Engineer: The target is a DUF1311 domain-containing protein from Bradyrhizobium: MLVLGTSAVRAQQSAEFDACMAKAEGVSTKMLDCGKAEIGKWDTRLNTAYQAVLASSKGEAHAQLLGEQRAWLKHHLSETHRLAADPNNGSVAFLDSQAFELKDIADRTLVLEKRAQGSR

The starting nanobody, numbered sequentially along its chain, is: QVQLVETGGGLVQAGGSLRLSCAASGNISSIFLTGWFRQAPGKQRELVAAITSGGSTNYADSVKGRFTISRDNTKGSVYLQMNSLKPEDTAVYYCAARDYRGTGGRFDYWGRGTQVTVSS

Co-folded model of the target and the binder:
Amino acid sequence: MLVLGTSAVRAQQSAEFDACMAKAEGVSTKMLDCGKAEIGKWDTRLNTAYQAVLASSKGEAHAQLLGEQRAWLKHHLSETHRLAADPNNGSVAFLDSQAFELKDIADRTLVLEKRAQGSR
Amino acid sequence: QVQLVETGGGLVQAGGSLRLSCAASGNISSIFLTGWFRQAPGKQRELVAAITSGGSTNYADSVKGRFTISRDNTKGSVYLQMNSLKPEDTAVYYCAARDYRGTGGRFDYWGRGTQVTVSS
Repeated sequence: MLVLGTSAVRAQQSAEFDACMAKAEGVSTKMLDCGKAEIGKWDTRLNTAYQAVLASSKGEAHAQLLGEQRAWLKHHLSETHRLAADPNNGSVAFLDSQAFELKDIADRTLVLEKRAQGSR
Repeated sequence: QVQLVETGGGLVQAGGSLRLSCAASGNISSIFLTGWFRQAPGKQRELVAAITSGGSTNYADSVKGRFTISRDNTKGSVYLQMNSLKPEDTAVYYCAARDYRGTGGRFDYWGRGTQVTVSS
């Protein structure tokens, strides 16, 4: 069975993020800055994709999209807060939280971008 | 995609010393925490020591003062110096790492383990 590389369907961090992390050399505050910048890029991309799907949806599909995004956001915020507040992880809790945040926002963005393409 | 390989395990008399090494290969630039876990037969796996990419350390109470975790900043290798070994330190020792690119909240990569046996 041939296993094809499917990196095109997975969330991927940018070359800028990779370079930033290499320069951080394991310093937590620098790594957090790298993550914040990458999350900012995905946040912009998410909002663009969401508005595109929202604009092309009507009736029940529109209401369903609103509900899905609210549920996603609720889970997204709840998990990022839980991870950041974990007393067992101490100084690295914020890195754990950002790792989840980045993956979750990127995954949601890719789902919405595909929906926007399919509605054309 | 990180691989961790432990070396340095073996048989040692009580009161002796061993030094475990954890070599990491692959895309390691976003690893922010590396730890040593151990598991004795019939017991749960427990964290022994951990070191952040910035050098901050944490130890289980049962090993404080006897074990020292360290890292080679140039190679990114992580070591566990185990002094004053006791029979109750007998276990399989695992290297594990948390990666910002992972899922958050857990160790993402695990080595296959190295046996440490302390005879009385």

Analyst: All structures and outcomes here are computed predictions, not experimental measurements.

Engineer: I'm curious whether R98→V, in the binder's CDR3 loop, leaves the target more firmly bound in the model.

Analyst: No, it is predicted to be less firmly bound. A long, positive side chain becomes short and hydrophobic, but neither design has a reliable pose to explain the loss. The starting design remains the current lead.

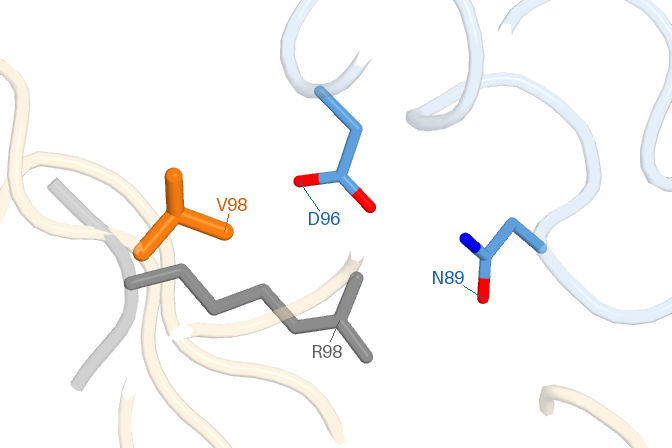
R98→V near target N89 and D96, with the old side chain gray, the new one orange and target residues blue. The close-ups each come from a single predicted structure, whose polar contacts are dashed; some don't hold up in repeat predictions, and the text doesn't count them.

Engineer: Evaluate the effect of R98→Y with G105→S, both in CDR3, on predicted affinity.

Analyst: Predicted affinity decreases. The pair removes a charge and a flexible glycine, but without a dependable pose before or after, no contact can be blamed. Both are dropped.

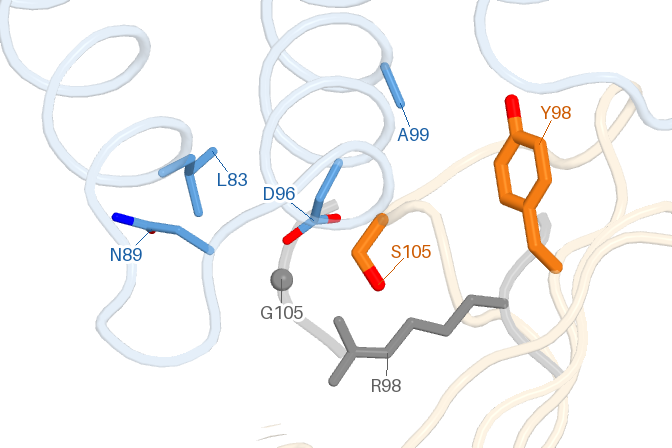
R98→Y and G105→S with target L83, N89, D96 and A99.

Engineer: Indicate whether Y100→I with T103→E, also in CDR3, raises, lowers or preserves modelled binding.

Analyst: It raises modelled binding greatly. A credible pose emerges, with binder I100 against the target's hydrophobic M21, M31 and L95, and binder E103 against target K103. Both pairings make chemical sense, and neither mutation gets sole credit. This becomes the current lead.

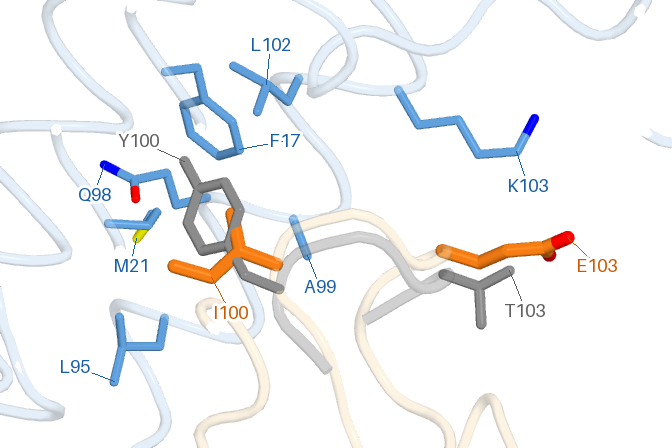
Y100→I and T103→E with target residues including F17, M21, L95 and K103.

Engineer: Does the CDR3 variant R101→H hold the target more tightly in the model?

Analyst: Seemingly not; its predicted grip loosens sharply. Binder R101 lies against target F17 and forms a salt bridge with target D18. Histidine, shorter and mostly neutral, probably cannot do both, and the pose becomes uncertain. Arginine stays.

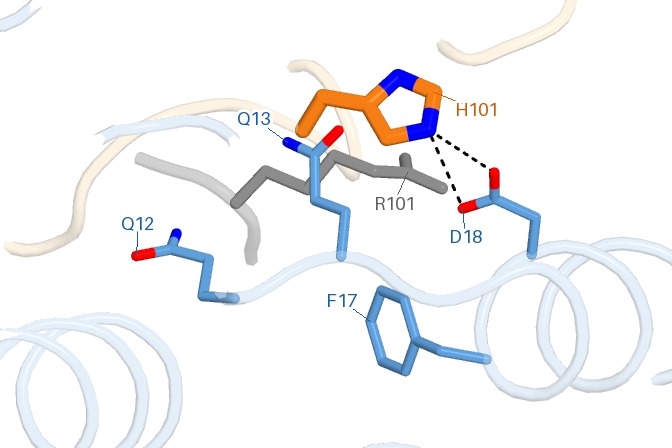
R101→H with target Q12, Q13, F17 and D18.

Engineer: Which direction does computed binding move with G105→R?

Analyst: Steeply downward, in the prediction. The backbone of binder G105 hydrogen-bonds to target D96, whereas the variant has no trustworthy pose. The loop may need glycine's small size or backbone freedom here, so glycine stays.

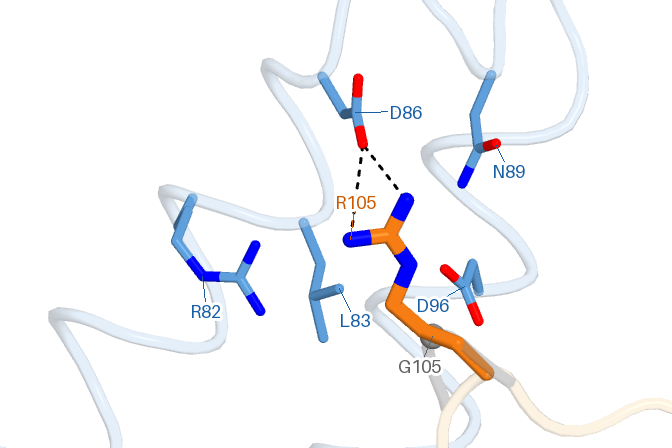
G105→R with target R82, L83, D86, N89 and D96.

Engineer: Is the target predicted to be bound more firmly with S53→I, in CDR2, than by the current lead?

Analyst: No, less firmly, the model suggests. Isoleucine still touches target G26 but lacks the hydroxyl for serine's hydrogen bond to that backbone, a likely cost. Packing also disappears between binder F32 and target M31, and between binder R98 and target D96. Serine is kept.

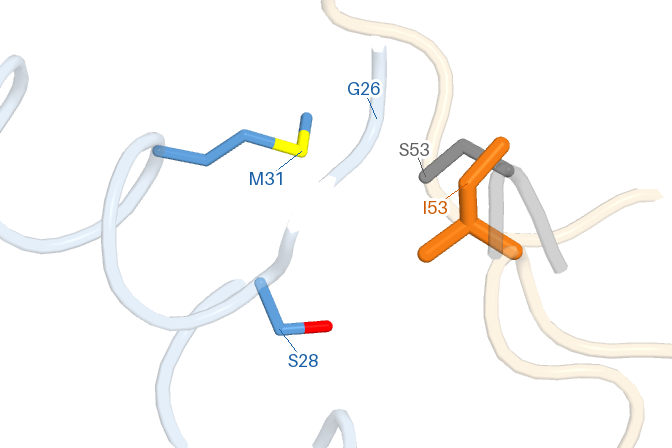
S53→I with target G26, S28 and M31.

Engineer: Evaluate the effect of I100→T on computed affinity.

Analyst: Computed affinity decreases greatly. Binder I100 rests on target M21, M31 and L95, while threonine yields no reliable pose. A smaller, more polar side chain probably covers this greasy patch poorly. Isoleucine stays.

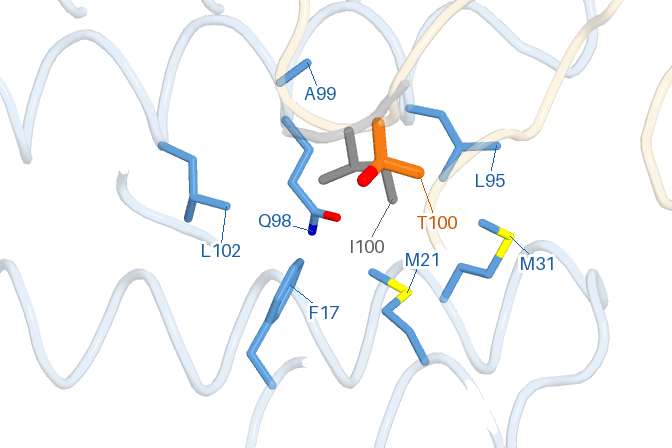
I100→T laid onto the earlier design's pose, near target F17, M21, M31 and L95.

Engineer: Indicate whether E103→D with G104→A, in CDR3, raises, lowers or preserves predicted binding.

Analyst: It lowers predicted binding substantially. In the current lead, E103 meets target K103, and G104 grazes target D96, A99 and F100. The variant cannot be placed with confidence. Aspartate may fall short, or alanine may crowd the loop; neither is kept.

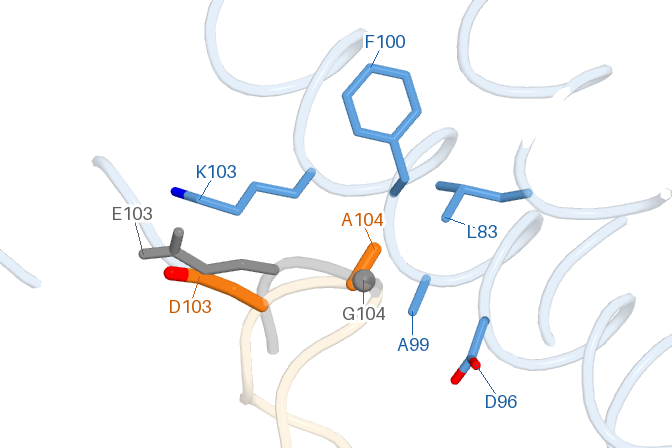
E103→D and G104→A with target D96, A99, F100 and K103.

Engineer: Is the variant with R101→I and G105→K expected to hold on more tightly?

Analyst: Seemingly not; its modelled grip is far looser. It replaces both the arginine bridging to target D18 and the glycine bonded to target D96, and no clear pose remains. Each position has already suffered from a different single mutation, so both could contribute. The current lead stands.

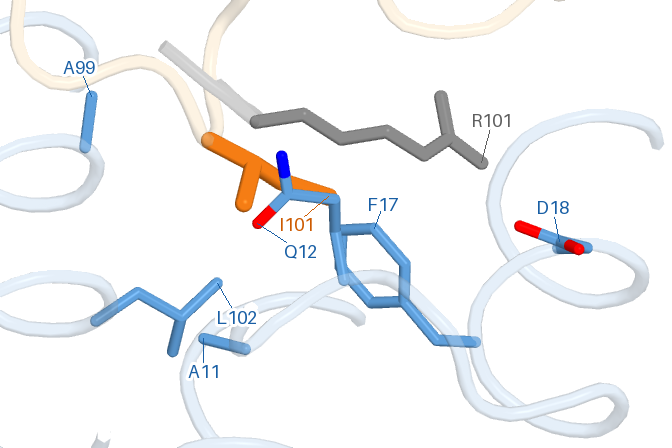
R101→I laid onto the earlier design's pose, near target F17, D18, A99 and L102.

Engineer: Which way does predicted binding move with R101→S and G105→H?

Analyst: Far downward, by the computation. Serine has neither arginine's reach across target F17 nor its charge for target D18, and histidine adds bulk near target D96. With the pose unresolved, either explanation is tentative. Both mutations are discarded.

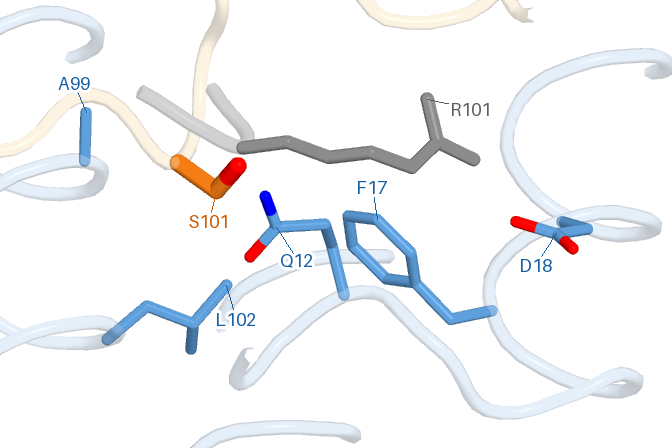
R101→S laid onto the earlier design's pose, near target Q12, F17 and D18.

Engineer: I'm curious whether G102→R, in CDR3, gives a firmer modelled hold than the current lead.

Analyst: No, the predicted hold is much weaker. Binder G102 only brushes target A99 and K103, yet arginine leaves no convincing pose. Its bulk may disturb the turn, or its charge may repel that lysine. Glycine stays.

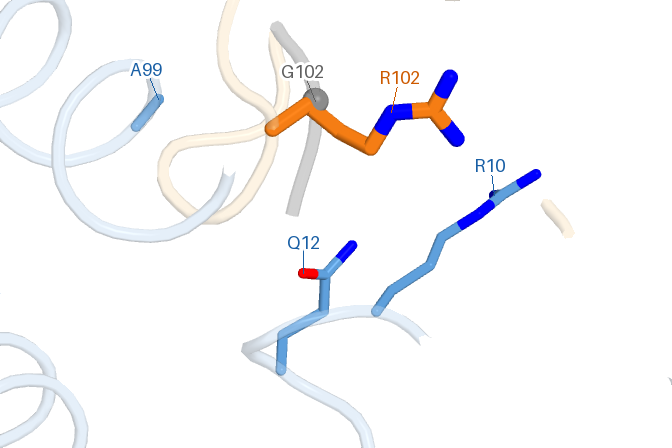
G102→R laid onto the earlier design's pose, near target R10, Q12 and A99.

Engineer: Evaluate the effect on predicted affinity of S29→Y, in CDR1, together with I100→T.

Analyst: Predicted affinity falls steeply. Binder S29 and I100 both touch target M21 beforehand, and the pose is uncertain afterward. I100→T causes a large loss alone, so this says little about the tyrosine. Neither is carried forward.

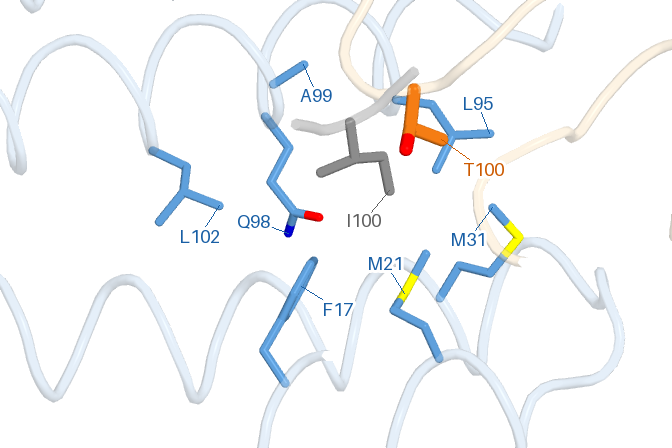
I100→T with target residues including F17, M21, M31 and L95.

Engineer: Indicate whether S29→P alone raises, lowers or preserves computed binding.

Analyst: It lowers computed binding greatly. Proline keeps serine's contact with target M21 and adds target A22. However, binder I100 loses target M31 and L95, and binder R98 loses its packing against target D96. A stiffer CDR1 may shift how CDR3 sits. Serine remains.

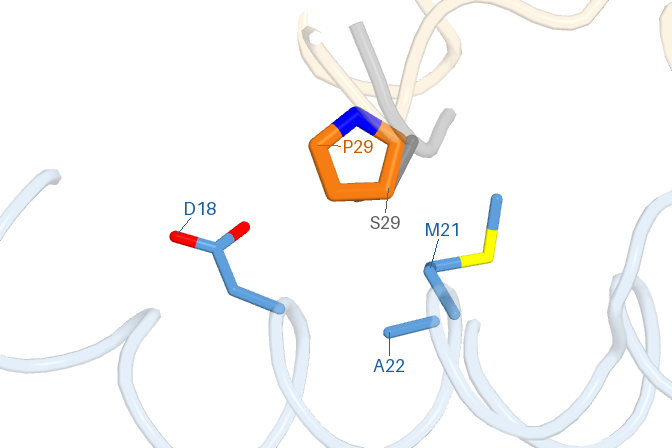
S29→P with target D18, M21 and A22.

Engineer: Does the CDR1 variant F32→Y hold on more tightly in the model?

Analyst: Seemingly yes; its predicted grip tightens. The ring still lies against target M31, V92, L95 and D96, and now also hydrogen-bonds to that aspartate. This bond, presumably from the added hydroxyl, appears to outweigh two losses: binder I100's contact with target M31, and binder G105's backbone bond to target D96. Y32 joins the current lead.

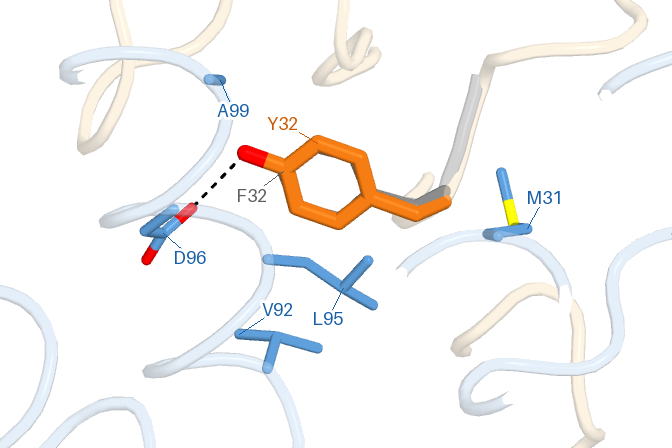
F32→Y with target M31, V92, L95, D96 and A99.

Engineer: Which direction does modelled binding move with G102→N and Y109→Q, both in CDR3?

Analyst: Sharply downward, in the prediction. Binder G102 skims target A99 and K103, binder Y109 has no consistent target contact, and the variant lacks a settled pose. Such sparse contacts don't explain the loss, though altered loop shape might. The current lead is unchanged.

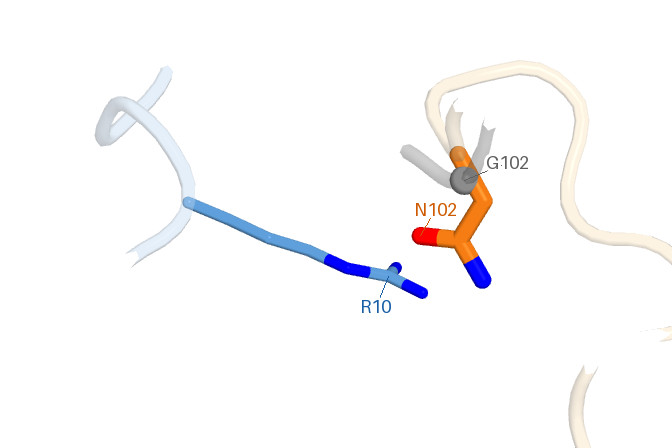
G102→N laid onto the earlier design's pose, near target R10.

Engineer: I'm curious whether S56→K in CDR2, with R98→K in CDR3, is predicted to bind more firmly than the current lead.

Analyst: Yes, more firmly, according to the model. Binder K56 grazes target S91, where serine had no lasting contact, and binder K98 keeps arginine's salt bridge to target D96. Binder E103 also gains a salt bridge with target K103, perhaps through a small loop adjustment. The mutations' effects can't be separated, and both enter the current lead.

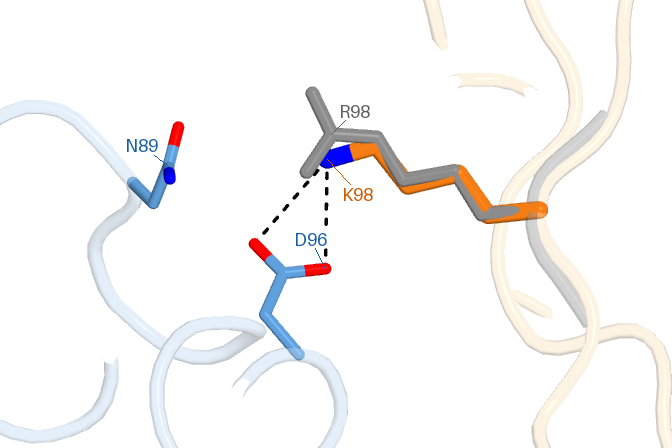
R98→K with target N89 and D96.

Engineer: Evaluate the effect of Y32→V with I100→Y on expected affinity.

Analyst: Expected affinity decreases greatly. Binder V32 retains target M31 and L95 but loses V92 and D96, including the hydrogen bond. Binder Y100 keeps isoleucine's partners and adds target M31, Q98 and A99, hydrogen-bonding to Q98 and the M31 backbone.

Elsewhere, binder T52 meets target V92 and binder G105 regains its bond to target D96, but binder S29 and S30 leave target M21, and binder S53 stops packing against target G26. The larger residue at 100 may displace the other loops, or the missing ring at 32 may be decisive. Neither mutation is kept.

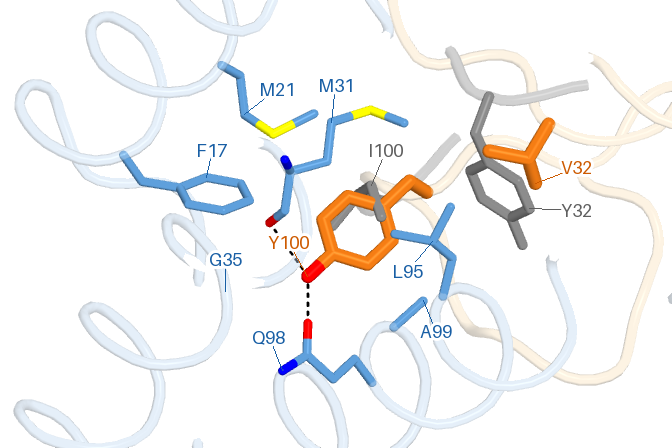
I100→Y and Y32→V with target F17, M21, M31, L95 and Q98.

Engineer: Indicate whether I100→L with G105→Y raises, lowers or preserves predicted binding.

Analyst: It lowers predicted binding greatly. In the current lead, I100 nestles against target F17, M21 and L95, and G105 skims target L83 and D96; the variant has no dependable pose. Leucine branches differently and tyrosine may crowd the loop, so either could be responsible. Both are dropped.

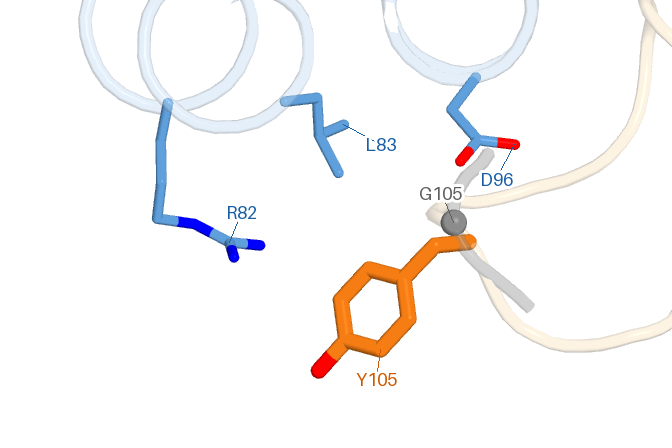
G105→Y laid onto the earlier design's pose, near target R82, L83 and D96.

Engineer: Does the variant with S30→F, in CDR1, and K56→T hold on more tightly in the model?

Analyst: Seemingly not; its predicted grip stays similar. Binder F30 adds target F17 and D18 to serine's contact with M21, and binder I100 picks up target A99. Meanwhile, binder T56 loses the light touch on target S91, binder S29 leaves target M21, and binder E103 loses its salt bridge to target K103. Gains and losses may cancel, and the current lead stays.

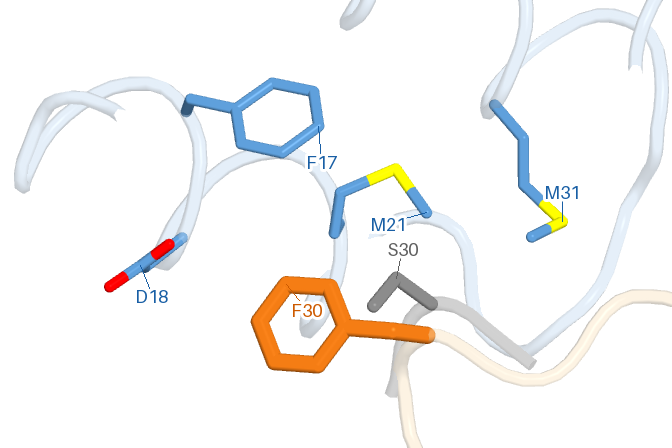
S30→F with target F17, D18, M21 and M31.

Engineer: Which design comes out best overall?

Analyst: The one carrying F32→Y, S56→K, R98→K, Y100→I and T103→E. It has a confidently modelled interface and is predicted to bind far better than the start. Its sequence is: QVQLVETGGGLVQAGGSLRLSCAASGNISSIYLTGWFRQAPGKQRELVAAITSGGKTNYADSVKGRFTISRDNTKGSVYLQMNSLKPEDTAVYYCAAKDIRGEGGRFDYWGRGTQVTVSS

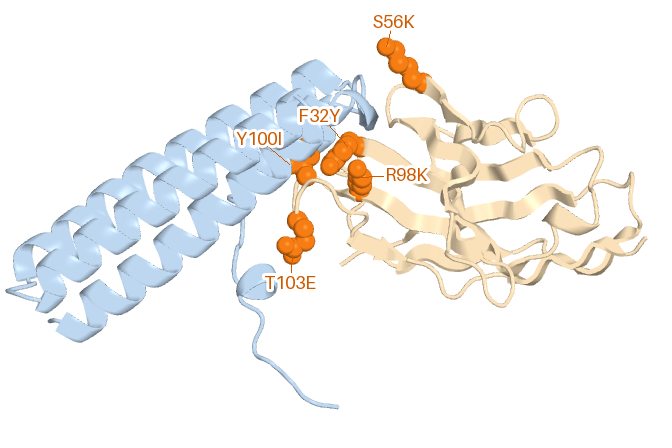
The whole final complex, with the target pale blue, the binder pale orange and the side chains that differ from the start as orange spheres.

Engineer: What does this target want from a binder?

Analyst: The predictions favor a hydrophobic center flanked by matched charges. In the center, binder I100 covers target F17, M21 and L95, while binder Y32 lays its ring against target M31, V92 and L95 and hydrogen-bonds to D96. Around them, the favored binder residues are a positive side chain at 98 for target D96, arginine at 101 for target F17 and D18, and glutamate at 103 for target K103. Binder S53 supplies a hydrogen bond to the target G26 backbone, and binder S29 and S30 rest on target M21.

The predictions disfavor a small polar residue at binder position 100, proline at 29, isoleucine at 53, and replacing R101. They also favor keeping the CDR3 glycines at 102 and 105, and possibly 104. Extra contacts alone are a poor guide, since gains at one position can come with losses elsewhere.